Side-chain swaps in a nanobody modelled against a phage tail assembly protein

The target was a phage tail assembly protein from Archaeoglobus sp.: MEKKVTINGREFTAREPAGYEVDRFIVEFLDDNMQPIREKIPEANVALIKMVFGLSEEEIKQLPNSVYRKLTEEAGNFIVGMNEDEQKK

The starting nanobody, numbered sequentially along its chain, was: QVKLEESGGGLVQAGGSLRLSCAASGRTDKIAARGWFRQTPGKERELVAAILTFVDYTHYADSVKGRFTISRDNAKSTVYLQMNSLKPEDTAVYYCAALEFMGEWAYWGPGTQVTVSS

A model of the two together, with the target as the first chain:
Amino acid sequence: MEKKVTINGREFTAREPAGYEVDRFIVEFLDDNMQPIREKIPEANVALIKMVFGLSEEEIKQLPNSVYRKLTEEAGNFIVGMNEDEQKK
Amino acid sequence: QVKLEESGGGLVQAGGSLRLSCAASGRTDKIAARGWFRQTPGKERELVAAILTFVDYTHYADSVKGRFTISRDNAKSTVYLQMNSLKPEDTAVYYCAALEFMGEWAYWGPGTQVTVSS
């Protein structure tokens, strides 16, 4: 499943991440209350964009602030929305 | 907004069972997890159980593992906590809550009392 998003005239493609990547993200970046570990938020954002949009870490770290923020938001929305029909059943 | 409302609390004998329900209404499109916290007087709220919305992942406090089960019914927007083999130390006010993705447990129900008599 893929979704295309356009940000400032650039097209990015969200794709379903591997289940292992999602599990690693949960273990590495969330605490025992499932909240983000504050000191690791930059790394979590990079991991999120990488696993959803497939960009390299090098490219992600060079993104303009506005693109970085939008991709982070869109990646989160994509992950939570993967099971939208399941959430409403 | 998300509005949460618990039901199913009450008084039960030690060794007994209760099933709590938490109905959600409103905008749930950014909710990453639903869960149950409990609080006794003089102590901080503690997470009892949580279930993620986007993967099959559940988390339990050590004190309830093997006795409590969290589950969800997405068609009803409802999360359940099945509490078996209840002990007097399970006595608390139980709150359902919802977690925003990469955020905080931002939405809370009013709470339901569970009292386990010896």
């Amino acid at each position: 499943m893929e979704k295309k998003v356009t940000i400032n005239g650039r097209e990015f493609t969200a794709r379903e991440p591997a289940g292992y990547e999602v599990d690693r993200f949960i273990v590495e970046f969330l605490d025992d209350n499932m909240q983000p570990i504050r000191e690791k938020i930059p790394e979590a954002n990079v991991a999120l964009i990488k696993m959803v949009f497939g960009l390299s870490e090098e490219e992600i770290k060079q993104l303009p602030n506005s693109v970085y923020r939008k991709l982070t938001e869109e990646a989160g929305n994509f992950i939570v929305g993967m099971n939208e029909d399941e959430q409403k059943k | 907004q998300v509005k949460l409302e618990e039901s199913g609390g009450g008084l039960v004998q030690a060794g007994g069972s209760l099933r709590l329900s938490c109905a959600a209404s409103g905008r749930t499109d950014k909710i990453a997890a639903r869960g149950w916290f409990r609080q006794t007087p003089g102590k901080e709220r503690e997470l009892v159980a949580a279930i993620l919305t986007f993967v099959d992942y559940t988390h339990y406090a050590d004190s309830v593992k093997g006795r409590f089960t969290i589950s969800r019914d997405n068609a009803k927007s409802t999360v359940y906590l099945q509490m078996n083999s209840l002990k007097p130390e399970d006595t608390a006010v139980y709150y359902c809550a919802a977690l925003e993705f990469m955020g905080e447990w931002a939405y809370w129900g009013p709470g339901t009392q569970v009292t386990v008599s010896s």

All structures were computer models, and their effects on binding were predicted rather than measured.

The first trial put isoleucine in place of Thr28 in CDR1 and phenylalanine in place of Leu52 in CDR2, and scored above the starting design. Neither residue at position 28 made steady contact. Phe52 kept leucine's contacts with target Ile26 and Met34 and also reached Leu30. The swaps could not be credited separately, and both entered the template, the best design so far.

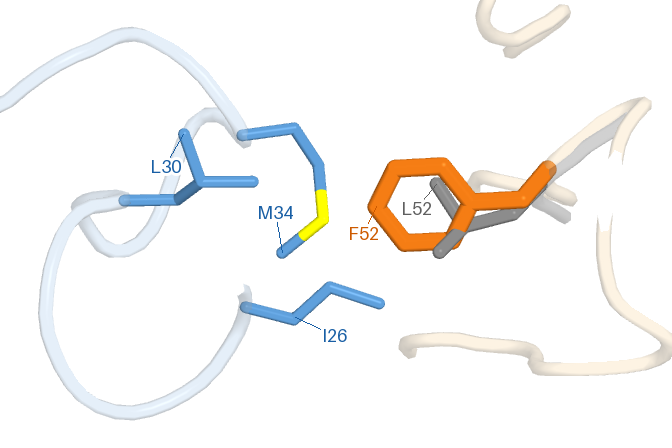
Phenylalanine (orange) in place of Leu52 (gray), with target Ile26, Leu30 and Met34 in blue. The close-ups each come from a single predicted structure, whose polar contacts are dashed; the discussion ignores those that don't recur across predictions.

With tyrosine in place of Phe52 and isoleucine in place of Phe101 in CDR3, the design ranked far lower. No reliable bound arrangement emerged. Phe101 had lain against target Leu48, Gly76, Ile79 and Val80, so losing its ring or adding a hydroxyl at position 52 could each have disturbed nonpolar packing.

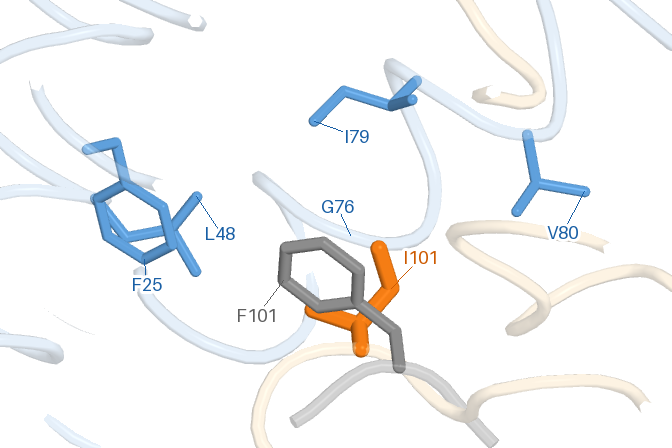
Isoleucine in place of Phe101, with target Phe25, Leu48, Gly76, Ile79 and Val80.

Arginine in place of Gly103 in CDR3 was predicted to boost binding and was kept. Like glycine, it only grazed target Gln35 and Pro36, so its own contacts did not explain the gain. Elsewhere, binder Ala50 met target Met34, Phe101 reached target Phe25, and His59 shifted from target Met34 to Asp32.

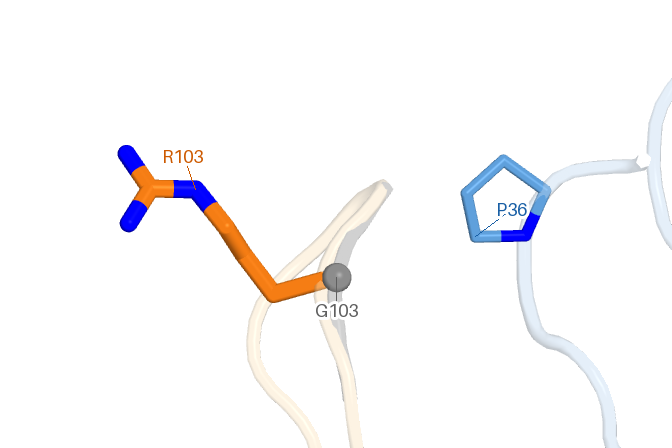
Arginine in place of Gly103, beside target Pro36.

Leucine in place of both Ile31 in CDR1 and Phe54 in CDR2 gave a much poorer predicted binder, which could not be placed confidently on the target. Ile31 had merely brushed target Val80, whereas Phe54 had covered Val22, Ile26, Ile79 and Val80. The lost ring was the likelier cause, though this trial did not isolate it.

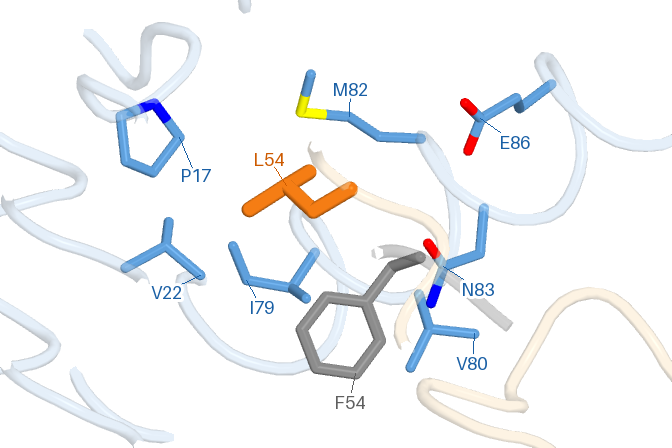
Leucine in place of Phe54, with target residues including Val22, Ile79, Val80 and Asn83.

Restoring leucine in place of Phe52 ranked higher and was carried forward. Leucine gave up target Leu30 but held Ile26 and Met34, while binder Tyr57 moved from target Asp23 to Met34 and Leu99 gained target Gln35. The smaller side chain apparently fitted better, hinting that Ile28 had supplied the first trial's gain.

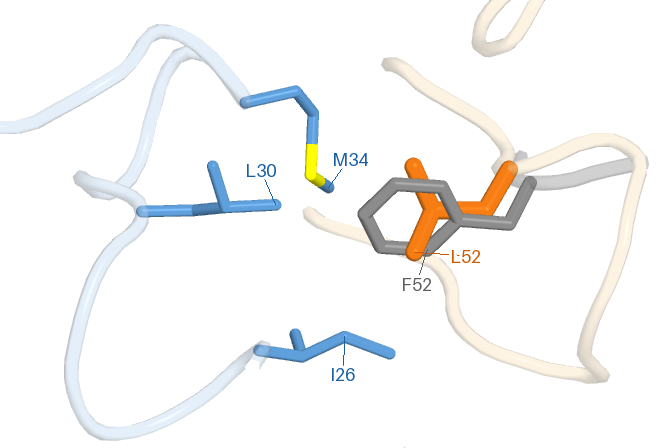
Leucine in place of Phe52, with target Ile26, Leu30 and Met34.

Tyrosine in place of Phe54 scored far below the template and left no dependable model of the complex. Phenylalanine had packed against target Val22, Ile79 and Val80, with a backbone hydrogen bond to Asn83. Since tyrosine adds only a hydroxyl, the site probably lacked room or a polar partner for it.

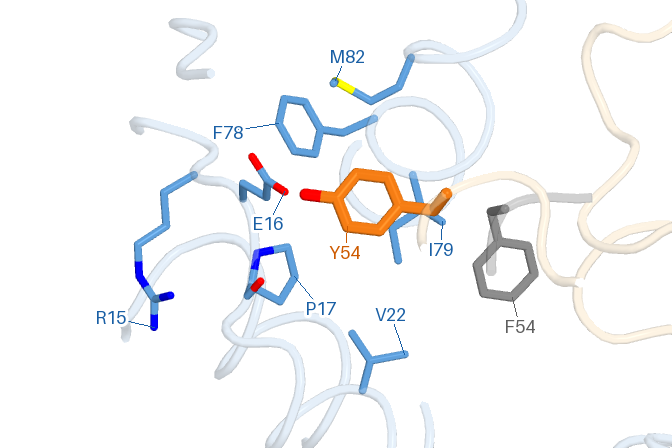
Tyrosine in place of Phe54, with target residues including Pro17, Val22, Phe78 and Ile79.

Alanine in place of Leu99 in CDR3 left predicted binding about the same, and leucine stayed. Its packing against target Gln35 disappeared, as did the Phe54 contact with target Val80 and a Trp105 backbone hydrogen bond to Gln35, while Met102 gained target Leu30. The bulk of Leu99 thus seemed dispensable.

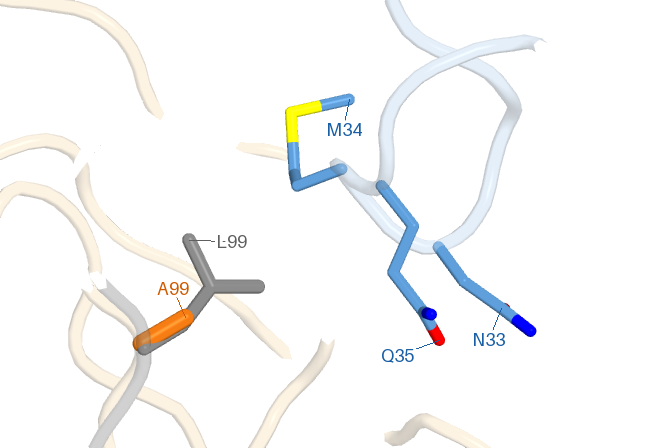
Alanine in place of Leu99, with target Asn33, Met34 and Gln35.

Methionine in place of Arg34 in CDR1, together with tyrosine in place of Trp105 in CDR3, made a better predicted binder, and both joined the template. Binder position 34 had no steady contact before or after. Tyr105 preserved tryptophan's hydrogen bonds with target Asn33 and Gln35 and its packing on Gln35, and added packing on Asn33. The smaller ring may have suited this polar loop, but neither swap was tested alone.

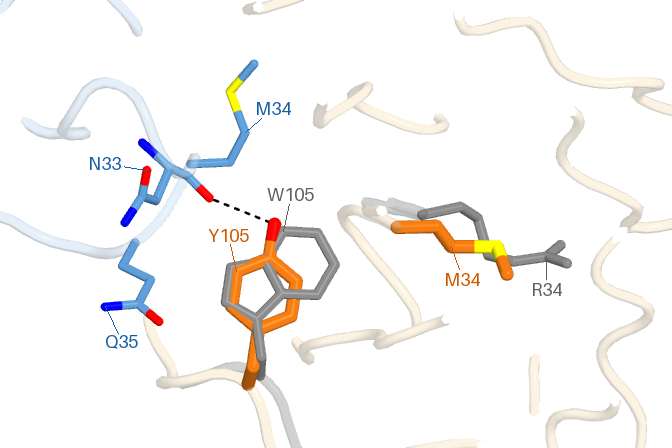
Tyrosine in place of Trp105 and methionine in place of Arg34, with target Asn33, Met34 and Gln35.

Tryptophan in place of Phe101 was predicted to diminish binding. It touched the same target residues, Phe25, Leu48, Gly76, Ile79 and Val80, while binder Ala50 lost target Met34. The larger ring thus reached nothing new and may have nudged the nanobody out of position.

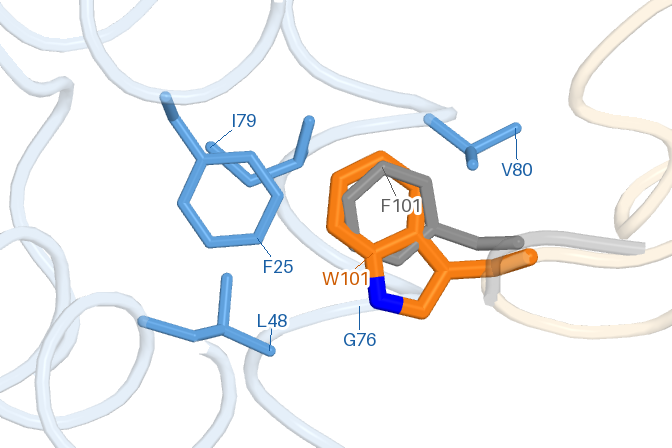
Tryptophan in place of Phe101, with target Phe25, Leu48, Gly76, Ile79 and Val80.

A trial with valine in place of Leu52 and tyrosine in place of Phe101 ranked far lower, yielding no trustworthy pose. Valine may have been too short for target Ile26 and Met34, or the hydroxyl may have been unwelcome in the nonpolar site around Phe101. The two effects could not be separated.

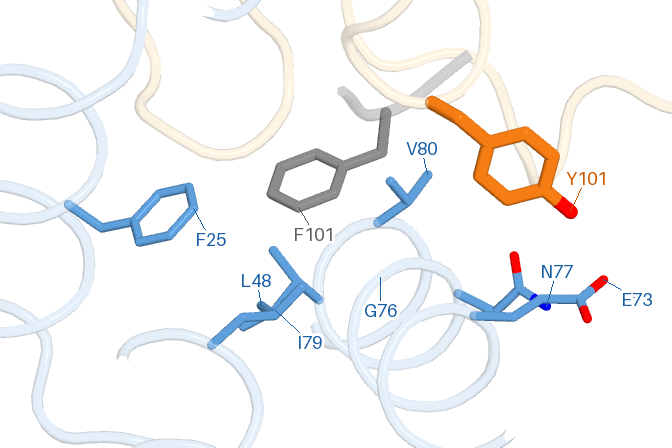
Tyrosine in place of Phe101, laid onto the template's pose, with target residues including Phe25, Leu48, Gly76 and Val80.

Glutamate in place of Phe54 was predicted to diminish binding sharply, and its binding mode could not be resolved. Phenylalanine had rested on target Ile79 and Val80, where burying a carboxylate would probably be costly. Together with the tyrosine result, this suggested a need for a purely nonpolar side chain.

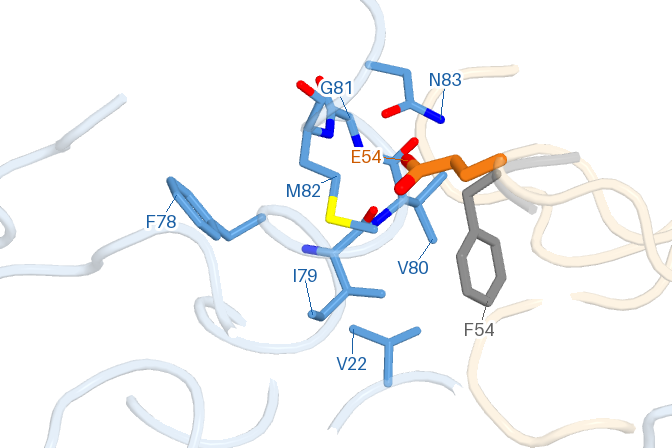
Glutamate in place of Phe54, laid onto the template's pose, with target residues including Val22, Ile79, Val80 and Asn83.

With serine in place of Val55 in CDR2, the design scored about level with the template, which was retained. Valine had skimmed target Val22, Ile26 and Met82, and serine skimmed only Ile26. Binder Phe54 picked up target Val22 and Ile26, and Tyr57 reached Val27, perhaps offsetting a small loss.

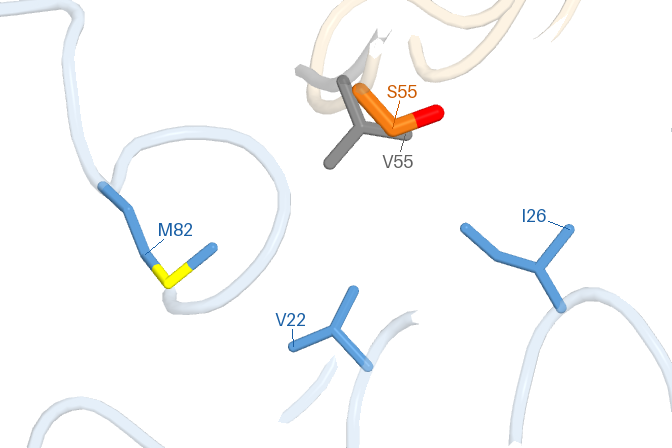
Serine in place of Val55, with target Val22, Ile26 and Met82.

Serine in place of Thr58 in CDR2 made little difference to the ranking and was not adopted. Both residues lay at the fringe of target Met34, so threonine's methyl group appeared to contribute little.

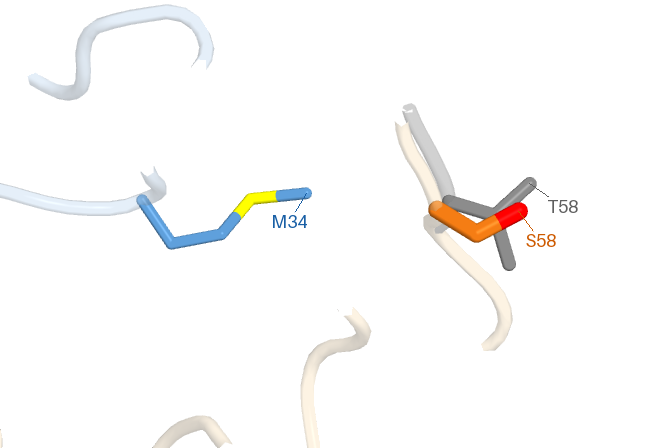
Serine in place of Thr58, beside target Met34.

Methionine in place of Tyr57 in CDR2 gave a comparable predicted binder, leaving the template unchanged. It packed against target Asp23 and Ile26 just as tyrosine had, suggesting that neither the ring nor its hydroxyl was essential.

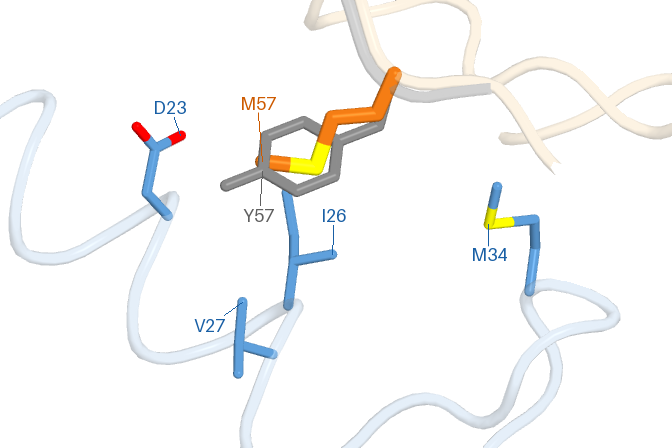
Methionine in place of Tyr57, with target Asp23, Ile26, Val27 and Met34.

Glutamate in place of Ala50 in CDR2, combined with serine in place of Leu99, scored far below the template. Glu50 still touched target Met34, but Ser99 lost target Gln35, and binder Ala33, Phe54 and Glu104 lost target Met34, Val80 and Gln35, respectively. Since alanine had been tolerated at position 99, a charge against the nonpolar methionine was the likelier cause, although serine's polarity could also have mattered.

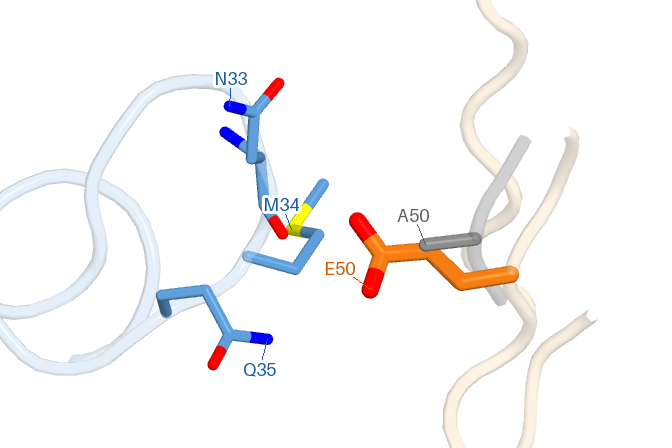
Glutamate in place of Ala50, with target Asn33, Met34 and Gln35.

Glycine in place of Ala32 in CDR1 ranked much lower. Both residues made only glancing contact with target Val80, yet binder Glu104 lost its packing on target Gln35 and Tyr105 its backbone hydrogen bond there. Direct contacts did not account for so large a drop; glycine may have loosened the loop and its neighbours.

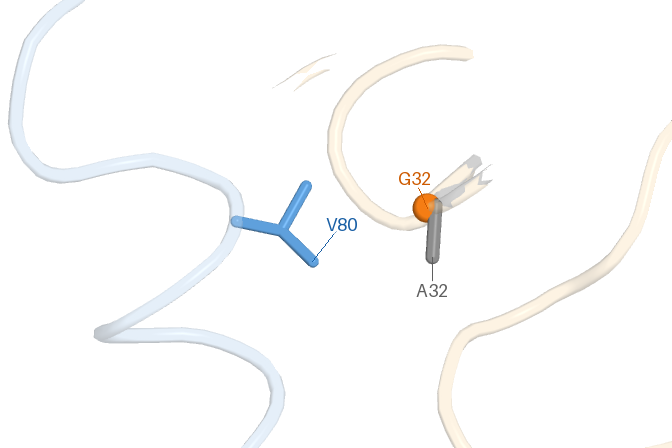
Glycine in place of Ala32, beside target Val80.

Valine in place of Phe101 produced a poorer predicted binder. It retained target Gly76 but no longer reached Phe25, Leu48, Ile79 or Val80, and binder Met102 traded target Phe25 for Ile41. Valine seemed too small for a site that tryptophan may have overfilled.

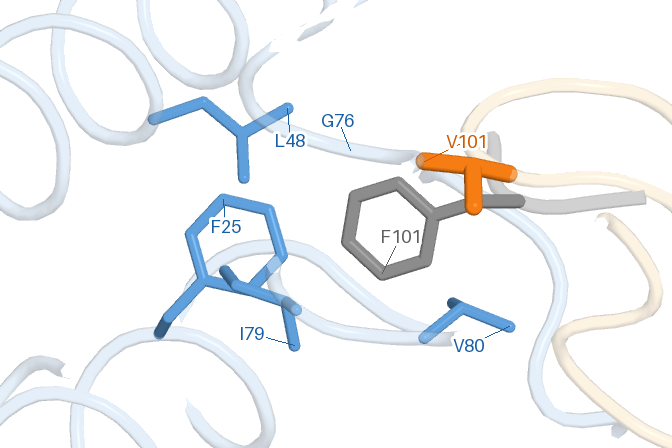
Valine in place of Phe101, with target Phe25, Leu48, Gly76, Ile79 and Val80.

The best design overall carried Ile28, Met34, Arg103 and Tyr105. It ranked far higher than the starting nanobody, and its interface was modelled with confidence: QVKLEESGGGLVQAGGSLRLSCAASGRIDKIAAMGWFRQTPGKERELVAAILTFVDYTHYADSVKGRFTISRDNAKSTVYLQMNSLKPEDTAVYYCAALEFMREYAYWGPGTQVTVSS

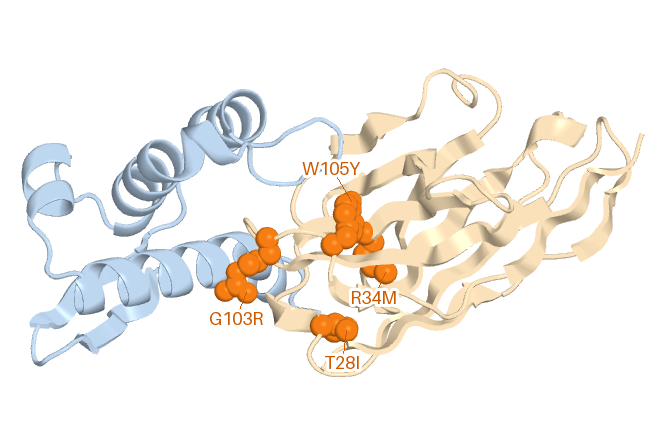
The final complex, with the target pale blue, the nanobody pale orange and the side chains that differ from the start as orange spheres.

Overall, the predictions favored phenylalanine at binder positions 54 and 101, on the nonpolar helical surface around target Ile79 and Val80. Leucine was preferred to phenylalanine at 52, against target Ile26 and Met34. The target's Asn33 to Gln35 loop was held by Tyr105, with binder Ala33 and Ala50 against its methionine, while binder Lys30 formed an untested salt bridge with target Glu73. Arg103 helped despite little contact, Ile28 and binder Met34 arrived only in paired swaps, and positions 55, 57, 58 and 99 each tolerated a smaller side chain. The predictions argued against a hydroxyl or negative charge at 54, a larger or smaller residue at 101, glycine at 32 and, less certainly, a negative charge at 50.